# Side-chain replacements in a minibinder against a TetR family regulator

A glutamate on one of the target's helices stood out at this site: the starting minibinder surrounded it with a lysine, an arginine and two aromatic rings. The target was a TetR family regulatory protein from Lysinibacillus, possibly just one domain of it.

Target sequence: MARLYLHYSDKYDVMEDLQQELLKELERYVKHVQPLDAFQTLKMGQLYQPFIKVITCIKEHAPAFRMLLGEQGSPSFTQKVKMIFGSHILDRLSLIRKEAQDPEFQQYLQAFIASAILGVIQEWLDKGNENLTVEEMVALHFRLIRFLGNVVGTI

Starting binder, 63 residues: SLTTDEKIETLEELYREIERYERENPDASPREKADNADRKALARAYLNFLRIRRRRERAAAQQ

Co-folded model of the target and the binder:
Amino acid sequence: MARLYLHYSDKYDVMEDLQQELLKELERYVKHVQPLDAFQTLKMGQLYQPFIKVITCIKEHAPAFRMLLGEQGSPSFTQKVKMIFGSHILDRLSLIRKEAQDPEFQQYLQAFIASAILGVIQEWLDKGNENLTVEEMVALHFRLIRFLGNVVGTI
Amino acid sequence: SLTTDEKIETLEELYREIERYERENPDASPREKADNADRKALARAYLNFLRIRRRRERAAAQQ
Repeated sequence: MARLYLHYSDKYDVMEDLQQELLKELERYVKHVQPLDAFQTLKMGQLYQPFIKVITCIKEHAPAFRMLLGEQGSPSFTQKVKMIFGSHILDRLSLIRKEAQDPEFQQYLQAFIASAILGVIQEWLDKGNENLTVEEMVALHFRLIRFLGNVVGTI
Repeated sequence: SLTTDEKIETLEELYREIERYERENPDASPREKADNADRKALARAYLNFLRIRRRRERAAAQQ
């Protein structure tokens, strides 16, 4: 009882702790995503294991992610999730493409990448993440990337 | 700061207190009922996170 009063005085305190812990857990896996390795794995017709781990993390904590990304969450949580995806993937792209080193382009590229990844994850969570396995979700993500690459290649 | 086990115990106690309140106050307002439902859902989500962490911590300690 006294411990509850000292640490969890209301709903907001519990929510803040959960948000911070979930962001740490997510970043633990996202930091290992290497876009060049992902592209090479895709060429070999295989699933990229570091991204499998990211999606597995989200599935394991799906009730928390649905809640915090939804109406009960805060805009700051959604922004922090976007920052995790955008910053880690952008850093790797900057190593291989000079145009990704332009500060203004980097800012919009980070927003573009983060929103695309999160949008697909949120759609999966909204449809009940039971309709696609982790492996099927990762395969779908790469299929979306290939589709866009094919469209760009025709223009 | 609280350990994983201490957080679990605290949140389990919070959940039990909310359920006791609901049993004792069946005529609570719709607003109060919704707030308690939100608090329970939040506690369950955090307990799920912490129980996964505890399982992993215990597995690591055995290696």

All structures and binding verdicts here came from prediction, not measurement. Each trial was built on the running best and compared with it. Replacements came in pairs, so individual explanations are inferences.

## Trial 1: Glu17 to Met, Phe49 to Trp

Glu17, on the binder's first helix, had no lasting target contact. Phe49, on the second, lay against target Glu21, Leu22, Glu25 and His61. The pair scored far below the starting design, with no reliable binding mode. Tryptophan may have been too large for that slot.

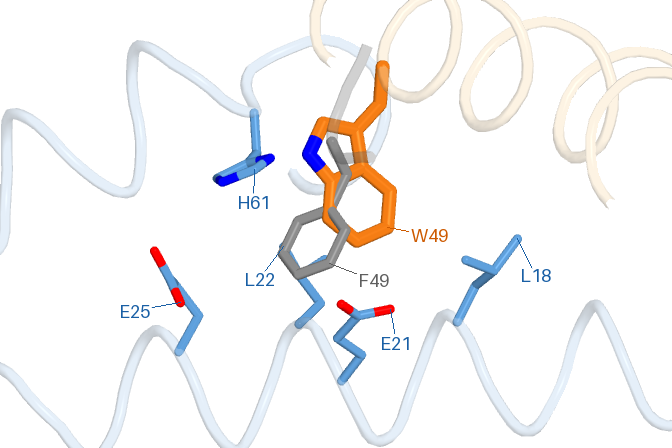
Phe49 to Trp near target Glu21, Leu22 and His61, with the old side chain gray, the new one orange and target residues blue. These views use one predicted model apiece and draw its polar contacts as dashes; some don't hold up in repeat predictions, and the text doesn't count them.

## Trial 2: Leu11 to Phe, Tyr46 to Phe

First-helix Leu11 touched target Tyr8 and Val14. Second-helix Tyr46 rested on target Asp17, Leu18 and Glu21, hydrogen bonding to the last. This variant came out far behind in the prediction. Phe11 kept only Val14, Phe46 lost Glu21, and binder Lys7 lost its salt bridge to that glutamate. An aromatic ring at position 11 may have disturbed the first helix's fit.

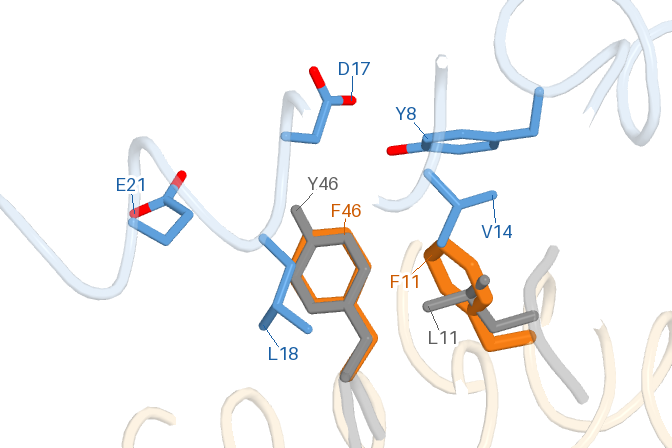
Leu11 to Phe and Tyr46 to Phe beside target Tyr8, Val14, Leu18 and Glu21.

## Trial 3: Glu17 to Ile, Asn48 to Leu

Binder Glu17 had no steady partner, while second-helix Asn48 hydrogen bonded to the backbone of target Glu60. The replacements were predicted to destabilize the complex greatly. Ile17 reached target Tyr8 and Lys11, and Leu48 met Pro63. A leucine side chain cannot hydrogen bond, and losing that link perhaps outweighed the added packing.

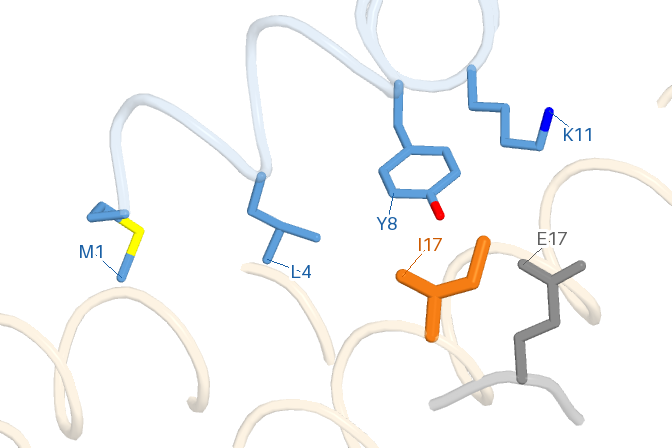
Glu17 to Ile near target Leu4, Tyr8 and Lys11.

## Trial 4: Leu11 to Trp, Arg56 to His

Binder Leu11 contacted target Tyr8 and Val14. Second-helix Arg56 formed salt bridges with target Glu25 and Glu60, though close to the like-charged Arg28. The variant scored well below the running best. Trp11 retained only Val14, and binder Lys7 again lost its salt bridge. His56, shorter and mostly neutral, only grazed the glutamates, suggesting that reach and charge mattered there.

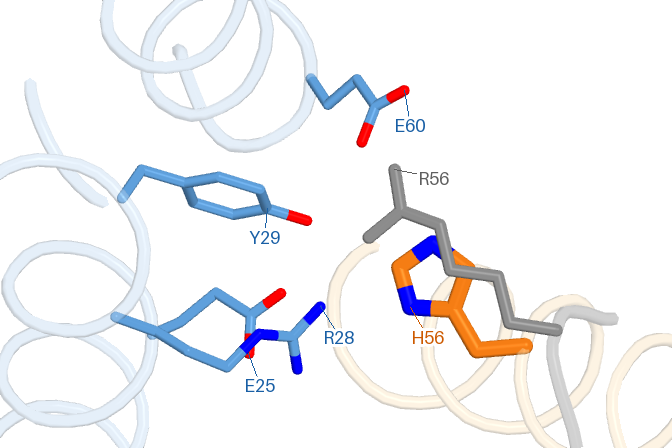
Arg56 to His among target Glu25, Arg28 and Glu60.

## Trial 5: Leu42 to Val, Tyr46 to Phe

Second-helix Leu42 nestled among target Lys11, Val14, Met15 and Met67, while binder Tyr46 touched Asp17, Leu18 and Glu21. The prediction put this pair far behind. The binder shifted, bringing Phe46 against target Met15, Leu18, Gln19 and Leu68. Val42 kept only Met15, so it was probably too short to fill leucine's space.

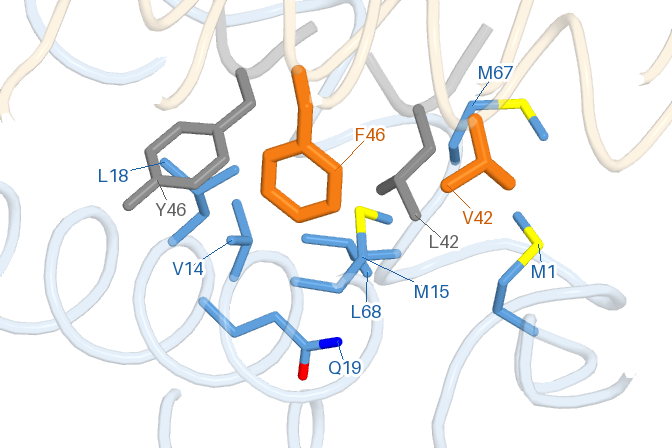
Leu42 to Val and Tyr46 to Phe near target Met15, Leu18, Met67 and Leu68.

## Trial 6: Tyr46 to Trp, Asn48 to Tyr

The outgoing binder residues both made hydrogen bonds, Tyr46 to target Glu21 and Asn48 to the Glu60 backbone. A large destabilization was predicted. The binder docked differently, with Trp46 on target Met15, Leu18, Gln19, Leu22 and Ala64, and Tyr48 on Pro63. Both bonds were gone, and the added bulk may have forced the move.

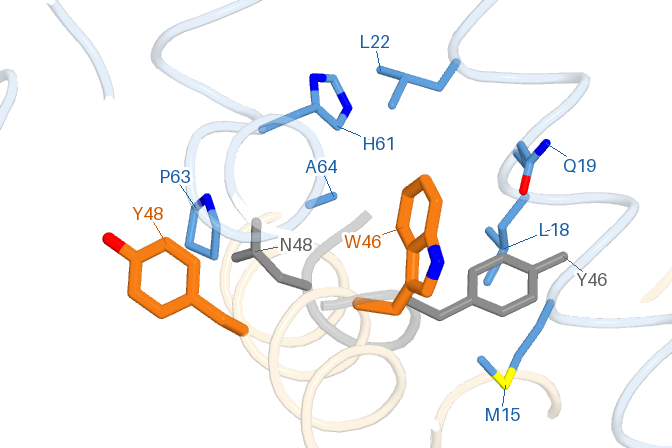
Tyr46 to Trp and Asn48 to Tyr near target Met15, Leu18, Leu22 and Pro63.

## Trial 7: Ala41 to Ser, Phe49 to His

Second-helix Ala41 brushed target Met67, and binder Phe49 occupied the slot between Glu21, Leu22, Glu25 and His61. This design scored far below the running best and could not be placed with confidence. Both replacements added polarity beside nonpolar target side chains, a plausible cost.

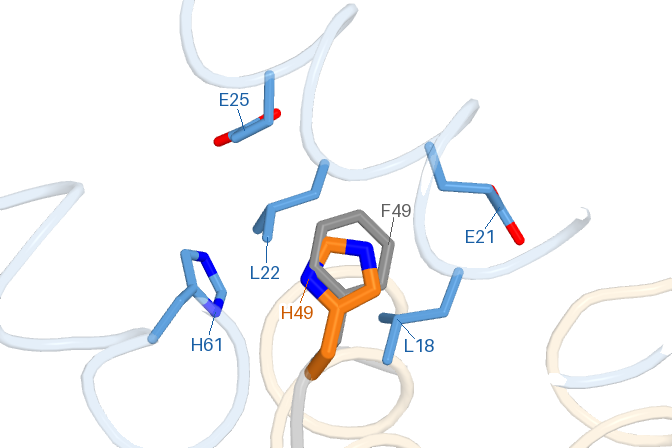
Phe49 to His, overlaid on the earlier design's pose, near target Leu18, Leu22 and His61.

## Trial 8: Tyr46 to Leu, Asn48 to His

Binder Tyr46 lay across target Asp17, Leu18 and Glu21, and Asn48 held the Glu60 backbone. The pair came out ahead in the prediction and became the running best.

Leu46 settled on target Met15 and Leu18, while His48 kept the backbone bond and added Pro63. The binder shifted: its Leu11 gained Met15, and its Asp38 lost a salt bridge to target Lys11. Leucine likely suited the greasy patch, so tyrosine's hydrogen bond was apparently dispensable. Histidine offered bonding and packing together.

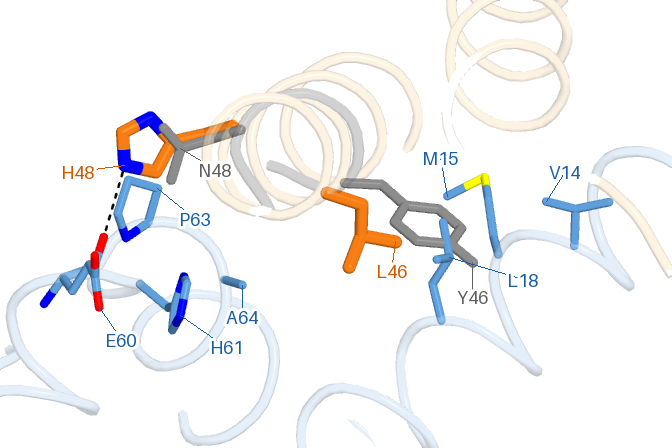
Tyr46 to Leu and Asn48 to His near target Met15, Leu18, Glu60 and Pro63.

## Trial 9: Arg39 to Ala, Ala45 to Glu

On the binder's second helix, Arg39 now leaned on target Tyr12, and Ala45 on Pro63 and Ala64. These replacements were predicted to destabilize the complex severely, and no dependable pose emerged. A larger, charged residue probably fitted poorly against the proline and alanine, although shortening Arg39 could also have contributed.

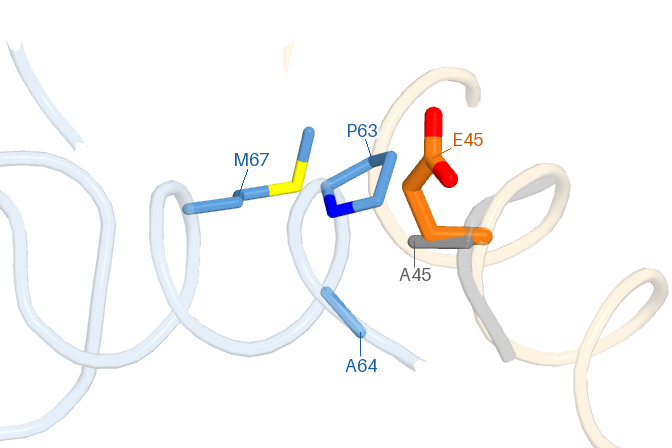
Ala45 to Glu facing target Pro63, Ala64 and Met67.

## Trial 10: Phe49 to Leu, Arg56 to Ser

Binder Phe49 contacted target Leu18, Glu21, Leu22 and His61, and Arg56 paired with Glu25 and Glu60. The result fell far behind in the prediction. Leu49 kept just Leu22 and His61, Ser56 had no stable partner, and binder Ile52 came away from Glu60 and His61. The smaller side chains seemingly loosened this end of the interface.

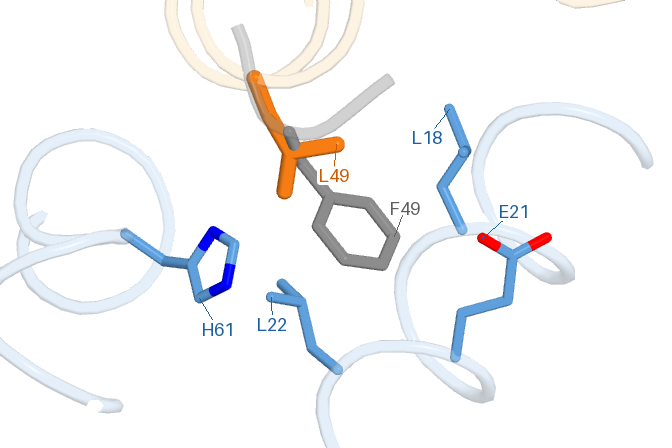
Phe49 to Leu beside target Leu18, Glu21, Leu22 and His61.

## Trial 11: Asp38 to His, Ala45 to Gly

Second-helix Asp38 touched the target's loop residue Gln72, and binder Ala45 met Pro63 and Ala64. The pair was predicted to stabilize the complex and was carried forward. His38 lay against target Met67 and Gln72 and hydrogen bonded to the latter's backbone, while Gly45 only skimmed its neighbors. The ring may have anchored the loop, and glycine may have eased a tight approach.

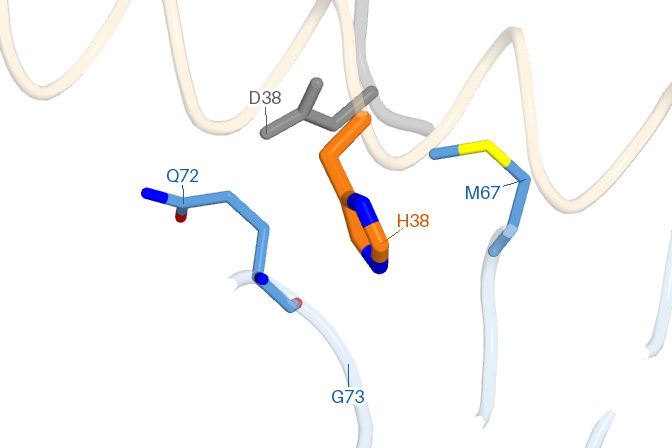
Asp38 to His near target Met67, Gln72 and Gly73.

## Trial 12: Glu24 to Lys, Ala43 to Ile

First-helix Glu24 had no persistent target contact, and second-helix Ala43 hardly reached target Met15. This variant scored above the running best and replaced it. Ile43 packed against Met15, plausibly extending the hydrophobic interface. Lys24 found no partner either, so the contacts did not explain any effect of that charge reversal.

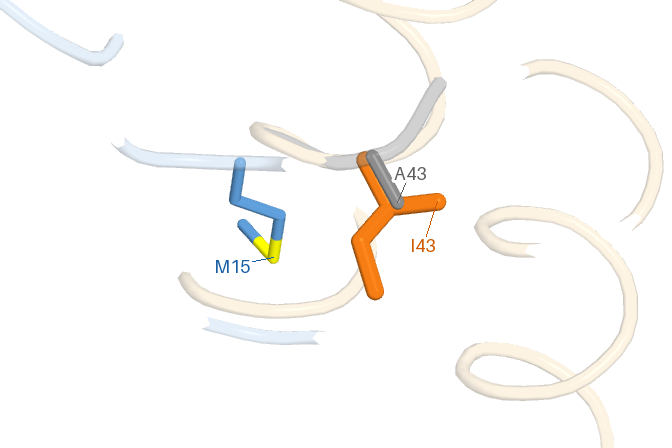
Ala43 to Ile beside target Met15.

## Trial 13: Lys7 to Glu, Leu46 to Thr

First-helix Lys7 touched target Val14 and formed a salt bridge with Glu21, while binder Leu46 covered Met15 and Leu18. The design scored far lower, without a trustworthy pose. Glu7 would be expected to repel target Glu21, and the small, polar threonine would cover the greasy patch poorly.

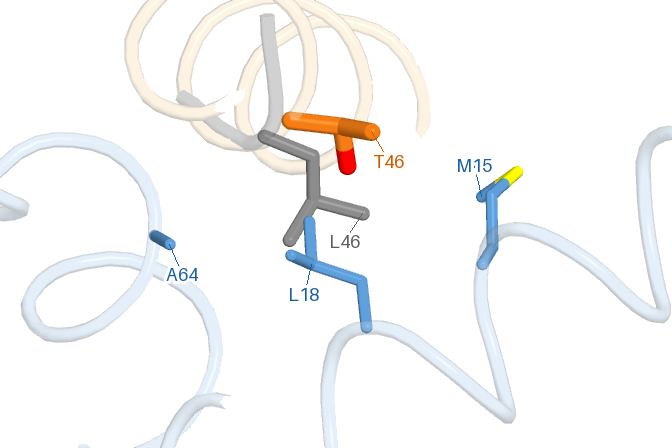
Leu46 to Thr near target Met15, Leu18 and Ala64.

## Trial 14: Arg16 to Tyr, Gly45 to Met

First-helix Arg16 made no regular target contact, and binder Gly45 sat just off target Pro63 and Ala64. The variant came out a long way behind in the prediction, its placement uncertain. Since uncharged methionine fared like glutamate at position 45, lack of room seemed the likeliest cause.

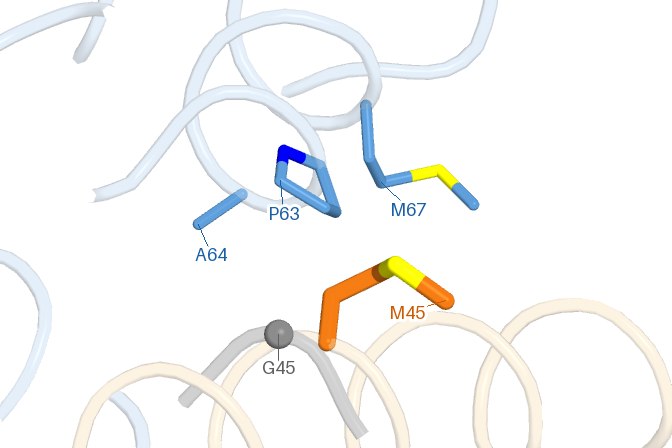
Gly45 to Met facing target Pro63, Ala64 and Met67.

## Trial 15: Leu11 to Ile, Ile18 to Leu

On the binder's first helix, Leu11 rested on target Met15 and Leu18, and Ile18 grazed Tyr12. The pair scored about level with the running best and was not kept. Both new residues made the same contacts as the old, as one might expect from exchanging isomers.

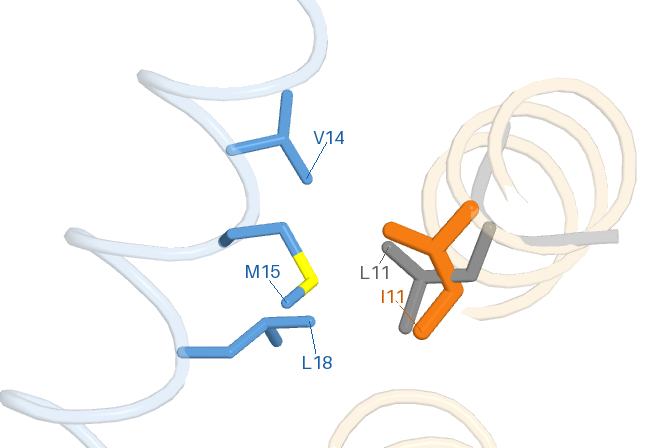
Leu11 to Ile near target Val14, Met15 and Leu18.

## Trial 16: Glu13 to Gln, Glu17 to Met

First-helix Glu13 touched target Lys11. Binder Glu17 by now contacted Tyr8 and formed a salt bridge with that lysine. Predicted stability was essentially unchanged, so the running best stood. Gln13 hydrogen bonded to target Lys11 and the Leu4 backbone, perhaps offsetting the lost salt bridge. Met17 still touched Tyr8 and Lys11, and its tolerance here cast suspicion on Trp49 in trial 1, albeit in a different background.

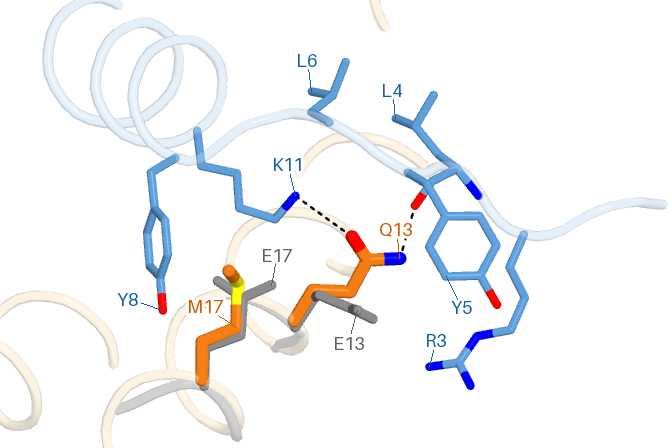
Glu13 to Gln and Glu17 to Met near target Leu4, Tyr8 and Lys11.

## The final design

The overall best came from trial 12. It carried Glu24 to Lys, Asp38 to His, Ala43 to Ile, Ala45 to Gly, Tyr46 to Leu and Asn48 to His, and scored far above the start, with a confidently predicted interface.

Final sequence: SLTTDEKIETLEELYREIERYERKNPDASPREKADNAHRKALIRGLLHFLRIRRRRERAAAQQ

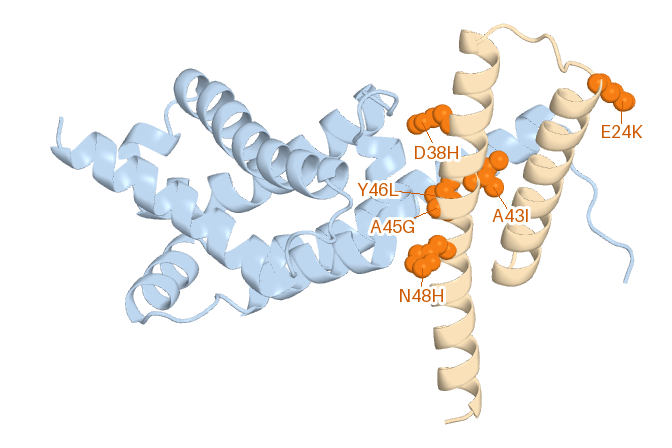
The final complex, with the target pale blue, the binder pale orange and side chains that differ from the start as orange spheres.

## What this target wants

The predictions favored aliphatic cover for the target's hydrophobic patch of Met15, Leu18, Met67 and Leu68: leucine or isoleucine at binder position 11, leucine at 42 and 46, and isoleucine at 43. Beside it, they favored phenylalanine at 49 against target Leu22 and His61, and histidines at 38 and 48 that both packed and bonded to the target backbone. Binder Lys7 and Arg53 supplied positive charge for target Glu21, as Arg56 did for Glu60.

Designs fared badly in the predictions with aromatics at binder position 11, anything larger than alanine at 45, valine at 42, or phenylalanine, tryptophan or threonine at 46. The same held for replacing Phe49, losing the backbone bond at 48, or removing the positive charge at 7 or 56. These patterns all came from paired replacements, so none was established for a single residue alone.